# Side-chain changes in a nanobody against a helical DUF3077 protein

A helical surface that mixes acidic, basic and nonpolar side chains poses a chemical problem: a binder must cover the nonpolar parts while replacing the hydrogen bonds that charged groups would otherwise make with water. Here that surface belongs to a DUF3077 domain-containing protein from Candidatus Methylospira mobilis, and the binder is a 117-residue nanobody.

Target sequence, possibly a single domain of the protein: MNTPNTGEIRPKSVISFTEADELRGRVLLLVQNTSSVMTLASDLAHDYARDMRLSAIHADLAGAYDRLTHARELIVSVWGSAAEAADQGGRSHG

Starting nanobody: DVQLVESGGGVVQPGGSLRLSCVASGYTVSSYNHGWYRQAPGKEREKVAHISIFGGTTYADSAKGRFTISRDESKNTVYLQMNSLRPEDTAAYYCRAFDVNDDKFYWGQGTLVTVSS

Predicted complex (target, then binder):
């Protein structure tokens, strides 16, 4: 059963602050956990340098971490816009 | 104090090249993410290129194959090498840094690139 308003697929123009804040918080945890695992992989690759699979694991984790920092950067931008929109809604009464 | 100062813009003919520089102070360039953004008159600011703290790069489709973002830690500088320039590349170009630990953005004041015959 399709929903009514099939020409209106979640047409919200501005993410809510609550939605943006939840997304930001969840990605922050992912970035922190990935950093921790990446550090462990780096240490193991150093200690077991003859096993090139460990350095490959670290390299892949570093690439993932880089992309997650970029995603975090974008989410912070979205979050800032949502916070600004909420503040303007509260101030436009003046 | 975190500061970013762009330079290297100018007037160039189509097919020409320019190298933009973004000199950072107040932090080590490899500690933050960086991007080059541009804004043509009457248009929204758009990302052109991005480099993450471990050196991963991404590019807008309009820039792929022509532009290269890089950094030089000894000069604490982020670069944008722009080759095969086209009139539609005409814009103000801005460097942006993102502190991954503090979730803060810092912008330079921009450098103007004009591509015209």
């Amino acid at each position: 059963m399709n929903t009514p308003n099939t020409g209106e697929i979640r047409p919200k123009s501005v993410i809510s602050f609550t939605e943006a804040d939840e997304l930001r918080g969840r990605v922050l945890l992912l970035v922190q956990n990935t950093s921790s695992v990446m550090t462990l992989a780096s240490d193991l690759a150093h200690d077991y340098a003859r096993d090139m699979r460990l350095s490959a694991i670290h390299a892949d984790l570093a690439g993932a971490y880089d992309r997650l920092t970029h995603a975090r950067e974008l989410i912070v931008s979205v979050w800032g816009s949502a916070a600004e929109a909420a503040d303007q809604g509260g101030r436009s009464h003046g | 104090d975190v500061q970013l100062v762009e330079s290297g813009g100018g007037v160039v003919q189509p097919g020409g090249s320019l190298r933009l520089s973004c000199v950072a102070s107040g932090y080590t360039v490899s500690s933050y993410n960086h991007g080059w953004y541009r804004q043509a008159p009457g248009k929204e600011r758009e990302k052109v290129a991005h480099i993450s703290i471990f050196g991963g790069t991404t590019y807008a489709d309009s820039a792929k194959g022509r532009f290269t973002i890089s950094r030089d830690e000894s000069k604490n500088t982020v670069y944008l090498q722009m080759n095969s320039l086209r009139p539609e590349d005409t814009a103000a170009y801005y460097c942006r840094a993102f502190d991954v630990n503090d979730d803060k953005f810092y912008w330079g004041q921009g450098t103007l690139v004009t591509v015209s015959s």

All structures and outcomes are predictions, with no affinity measurements behind them. Numbering is sequential along each chain and follows no antibody scheme. All changes are in the nanobody, and each mutant is compared with the parent sequence, meaning the best design up to that point.

## The CDR loops along the target helix

Mutant Y32R/G56Y/F105I is expected to be a weaker binder than the starting design. In the parent, F105 of CDR3 lies against target E73, V76 and S77, the G56 backbone in CDR2 hydrogen-bonds to target D66, and Y32 of CDR1 makes no steady contact. The mutant cannot be placed reliably. Isoleucine may cover less of the helix than the ring, or tyrosine may crowd D66.

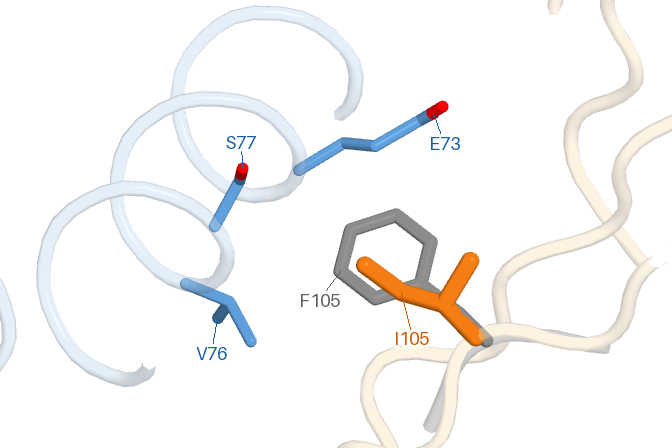
F105I laid onto the parent's pose near target E73, V76 and S77, with the old side chain gray, the new one orange and target residues blue. In every panel, a dashed line is a polar contact in that particular model; a bond that most other predictions lack is treated as absent in the text.

For S52N/R96Y/F105G, computed binding goes down. The parent's S52 in CDR2 rests on target D66, and R96 in CDR3 forms a salt bridge with target E73. The mutant has no dependable pose, but tyrosine cannot supply that positive charge, and glycine removes the side chain covering target V76. Either loss could contribute.

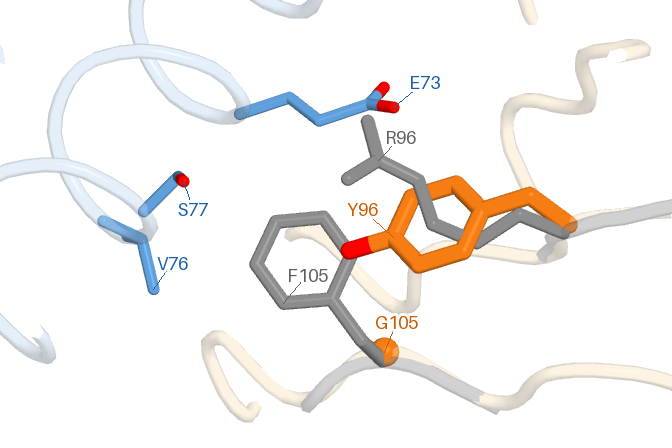
F105G and R96Y superimposed on the parent's pose, beside target E73, V76 and S77.

S52N/G56S is predicted to be advantageous. N52 hydrogen-bonds to target D66, where serine only packed, while S56 just grazes D66 in place of glycine's backbone bond. Binder T58 gains a hydrogen bond to target H70, although N33 loses its bonds to target T69 and F54 its backbone bond to D66. An amide suits a carboxylate, but this mixed exchange does not single out a cause. Both changes enter the parent sequence.

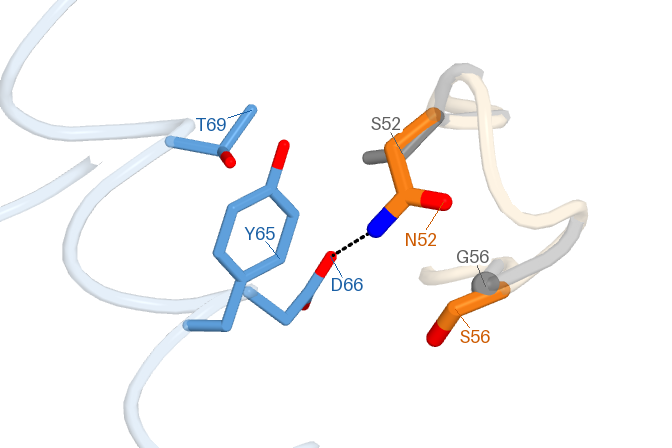
S52N and G56S near target Y65, D66 and T69, with the old binder laid onto the new pose.

## The CDR2 tip and the CDR3 contacts around R72

F54M/R96Q/V100I is predicted to be severely damaging. In the parent, F54 at the CDR2 tip packs against target M38 and Y65, R96 pairs with target E73, and the V100 backbone in CDR3 bonds to target R72. The changes exchange a ring for a flexible chain, remove a charge and add bulk. With no trustworthy pose for the mutant, their effects cannot be separated.

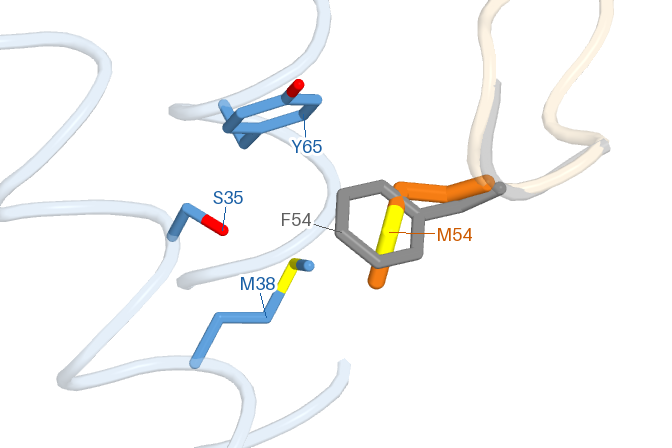
F54M overlaid on the parent's pose near target S35, M38 and Y65.

With I53V/F98Y/N101K, computed binding falls sharply, and the nanobody's position becomes uncertain. Binder I53 and N101 only brush target Y65 and R72, respectively, whereas F98 in CDR3 packs against R72, E73 and V76. Tyrosine may push a hydroxyl into that close contact, and lysine brings a positive charge near the arginine.

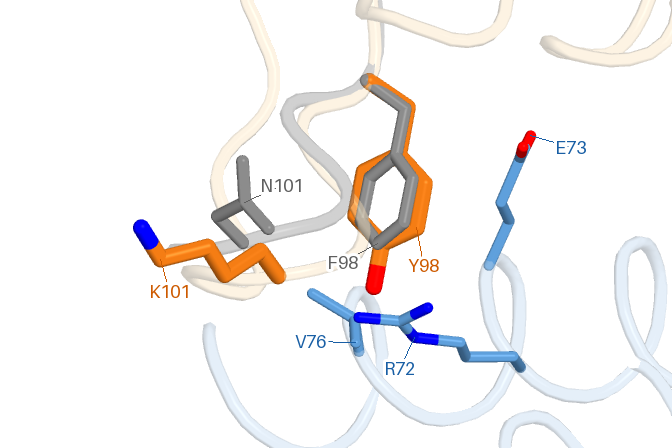
F98Y and N101K set on the parent's pose beside target R72, E73 and V76.

H50K/F54V/F98Y is expected to hurt greatly. The parent's H50 in CDR2 packs on target H70 and E73 and hydrogen-bonds to the latter. Lysine could in principle pair with E73, but it lacks the flat ring, and valine at 54 may fall short of target M38 and Y65. No reliable complex emerges. F98Y recurs here, again with other changes that obscure its role.

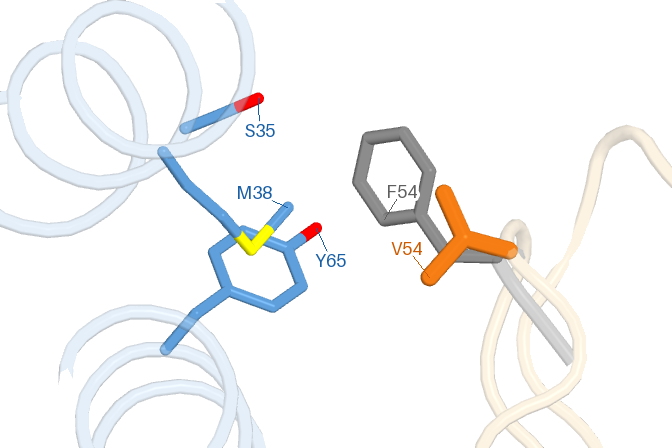
F54V placed on the parent's pose near target S35, M38 and Y65.

Mutant T58L/N101A/D103G is expected to be a much weaker binder. In the parent, D103 of CDR3 forms salt bridges with target R24 and R72 and touches V76. Glycine offers neither charge nor side chain, leucine cannot make T58's hydrogen bond to target H70, and alanine trims the marginal N101 contact. The pose is unresolved, but losing the acid is a plausible cause.

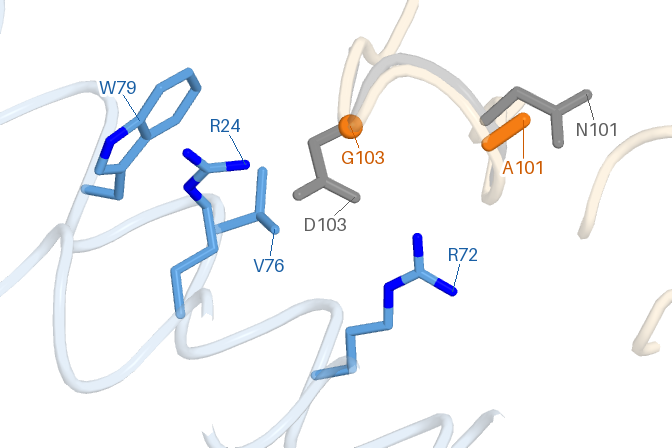
D103G and N101A laid onto the parent's pose, with target R24, R72, V76 and W79.

Computed binding drops steeply for I53Y/V100W. The parent's I53 makes only glancing contact with target Y65, and V100 binds target R72 through its backbone. Tryptophan retains those backbone atoms, yet large rings at either position may prevent the loops from seating. The mutant yields no credible pose in which to check this.

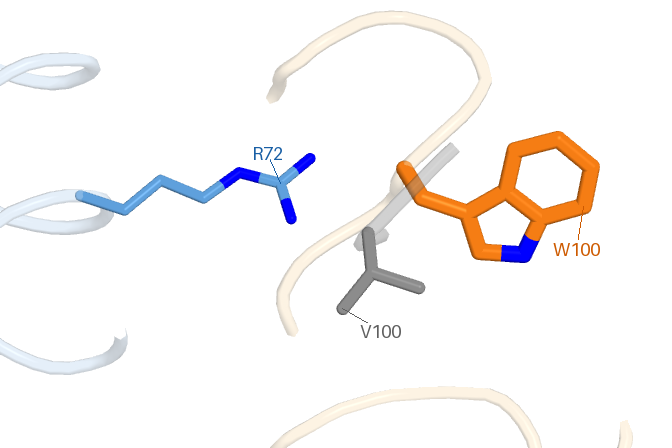
V100W superimposed on the parent's pose next to target R72.

## The residues facing E73 and V76

H50T/I53K/R96Q is predicted to be highly damaging, leaving the binding orientation undefined. Both H50 and R96 of the parent engage target E73. Threonine is shorter than histidine and glutamine is neutral, so changing them together may leave the carboxylate poorly partnered. Lysine at 53 also adds a charge near target Y65.

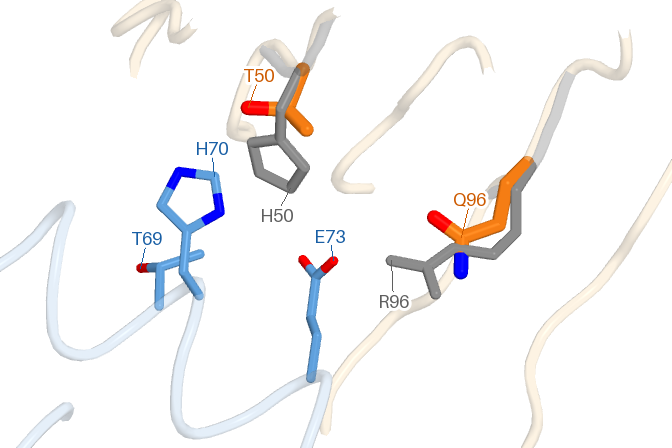
H50T and R96Q overlaid on the parent's pose near target T69, H70 and E73.

F98M/D103A/F105L is expected to hurt badly. All three parent residues touch target V76, and D103 also pairs with target R24 and R72. Methionine and leucine remain hydrophobic but lack the broad faces of the rings, while alanine cannot form salt bridges. With so much of this patch altered, no convincing pose is found.

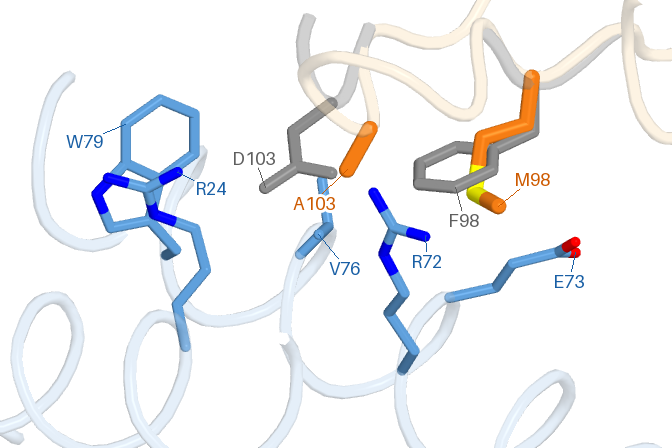
D103A and F98M set on the parent's pose among target R24, R72, E73, V76 and W79.

For H50R/V100E, computed binding goes far down and the complex is poorly defined. On charge alone, arginine in place of the H50 bond to target E73 looks reasonable, as does glutamate near target R72. However, the parent's V100 binds R72 through its backbone, so the new acid need not point toward it, and arginine may be too long for position 50.

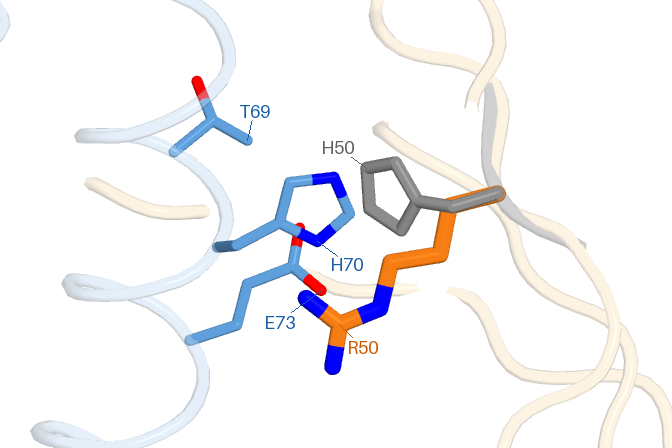
H50R placed on the parent's pose beside target T69, H70 and E73.

N52H/F98W/D103Y is expected to bind far more weakly. Histidine replaces the amide that bonds to target D66, tryptophan enlarges the ring against target R72, E73 and V76, and tyrosine removes the charge facing R24 and R72. Crowding and lost salt bridges are both possible explanations, since the mutant's placement is unreliable.

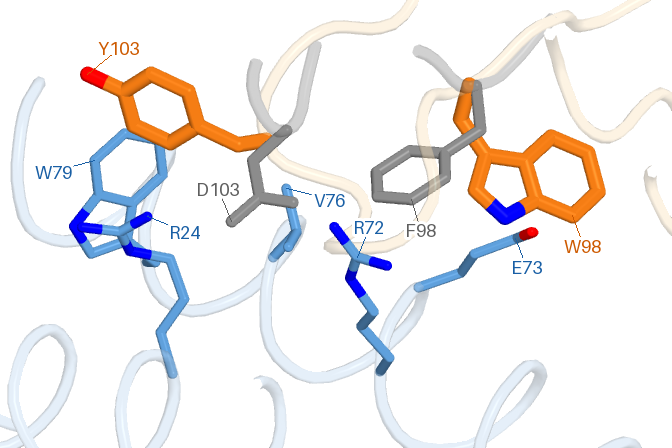
D103Y and F98W laid onto the parent's pose near target R24, R72, E73, V76 and W79.

Mutant F54D/F98I/F105M is predicted to be strongly damaging and settles into no clear pose. Aspartate puts a charge where F54 meets target M38 and Y65, not far from the acidic D66. The other changes remove both rings that cover target E73 and V76, so nonpolar packing probably suffers at both ends of the interface.

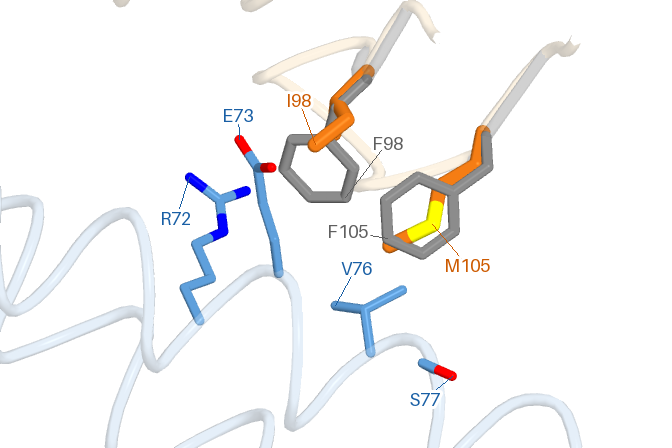
F105M and F98I superimposed on the parent's pose beside target R72, E73, V76 and S77.

## The arginine pair and the CDR2 contacts

N52G/R96Q/D103E is expected to help. E103 keeps aspartate's salt bridges to target R24 and R72 and its contact with V76, and now also packs on R72, plausibly through its extra methylene. Q96 hydrogen-bonds to target E73 in place of the salt bridge, while G52 gives up asparagine's bond and scarcely reaches target D66.

Elsewhere, binder N33 regains a hydrogen bond to T69, the I53 backbone bonds to D66, and F54 packs on A62. The T58 bond to H70 and the F98 contact with R72 are lost. No single change can take the credit, but a positive charge at 96 is evidently dispensable in this setting. All three pass into the parent sequence.

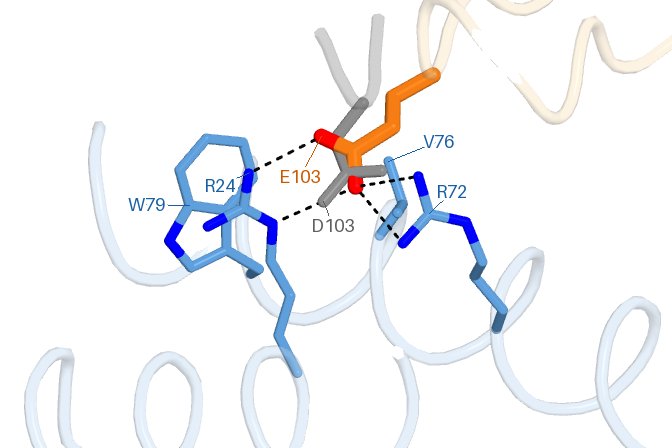
D103E with target R24, R72, V76 and W79.

With G52S/E103D/F105I, computed binding declines heavily and the pose becomes doubtful. Serine adds a side chain near target D66, aspartate shortens the acid reaching R24 and R72, and isoleucine replaces the ring on E73 and V76. S52 and D103 both occur in the starting design, which casts suspicion on F105I, although the reversions may also fit poorly alongside Q96.

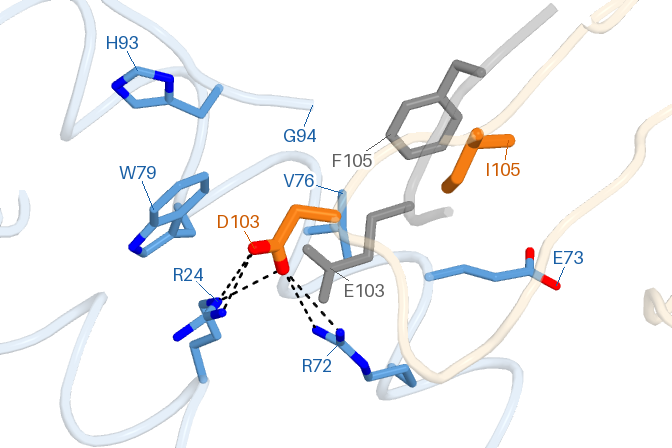
E103D and F105I with target R24, R72, E73, V76, W79, H93 and G94.

F54M/T58I/V100I is expected to be a stronger binder. Each new residue keeps its predecessor's contacts: M54 packs on target M38, A62, Y65 and D66 with a backbone bond to D66, I58 packs on H70, and I100 packs on T69 with a backbone bond to R72. Binder I53 now packs on Y65, and F98 again on R72. Framework K47 trades a hydrogen bond to H70 for a salt bridge with E73, while H50 loses its bond to E73.

Closer nonpolar fit may explain the gain. M54, Q96 and I100 are the same combination predicted to be severely damaging earlier, so their effect appears to depend on positions 52, 58 and 103, which now differ. These changes join the parent sequence.

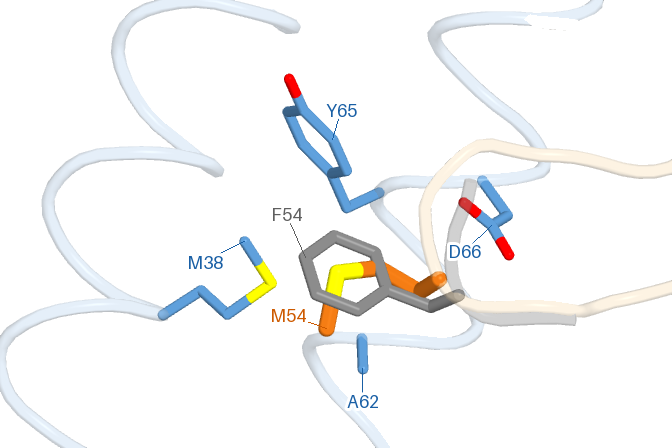
F54M against target M38, A62, Y65 and D66.

G52R/E103Y is predicted to be very damaging. Arginine could pair with target D66, but it requires much more room than the glycine it replaces. Tyrosine removes the E103 salt bridges to target R24 and R72, as it did when replacing aspartate. The mutant cannot be positioned with confidence, and the parent is retained.

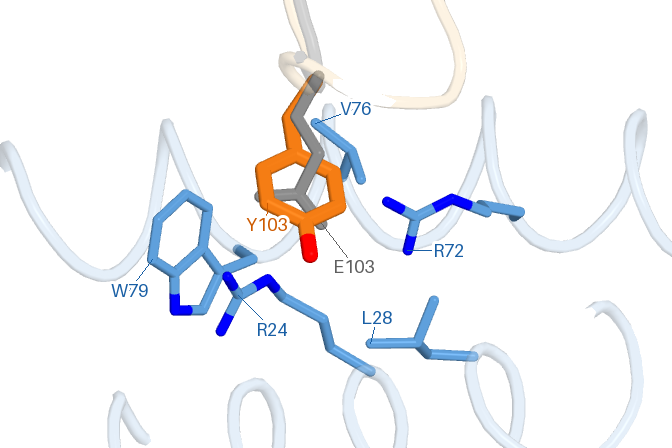
E103Y overlaid on the parent's pose near target R24, L28, R72, V76 and W79.

## The interface as a whole

The best design carries S52G/F54M/G56S/T58I/R96Q/V100I/D103E relative to the start. It is predicted to bind much more strongly than the starting nanobody, and its modelled interface is confident.

Final sequence: DVQLVESGGGVVQPGGSLRLSCVASGYTVSSYNHGWYRQAPGKEREKVAHIGIMGSTIYADSAKGRFTISRDESKNTVYLQMNSLRPEDTAAYYCQAFDINDEKFYWGQGTLVTVSS

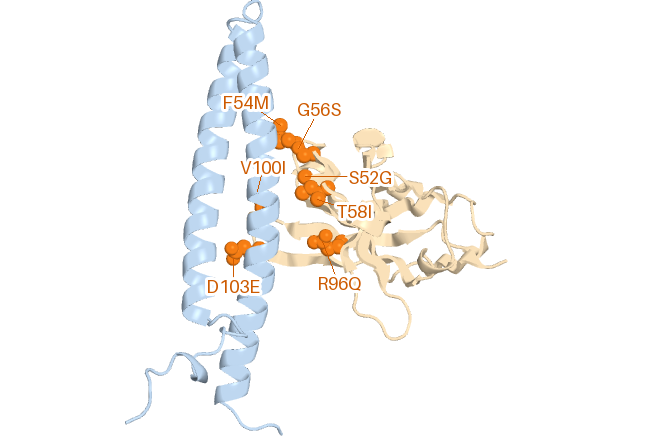
The final complex, with the target pale blue, the binder pale orange and side chains that differ from the start as orange spheres.

The predictions favor an acid at binder position 103, facing target R24 and R72, with glutamate in the best design. They also favor phenylalanines at 98 and 105 over target E73 and V76. Every mutant that removes the acid or replaces either ring is predicted to be weaker, though always with accompanying changes. In the final model, target E73 takes polar partners from N33, K47 and neutral Q96, while H50 and I58 pack on target H70.

Toward the other end, the predictions favor a long hydrophobic side chain at 54, methionine or phenylalanine, against target M38, A62 and Y65. Target D66 accepts hydrogen bonds from the CDR2 backbone and S56, with glycine, serine or asparagine accommodated at 52. A branched aliphatic residue suits 100, beside target T69. Combinations to avoid include those that replace H50, put bulky or charged residues at 52, 53 or 100, or shorten 54. Even conservative changes need to be judged together with the rest of the interface.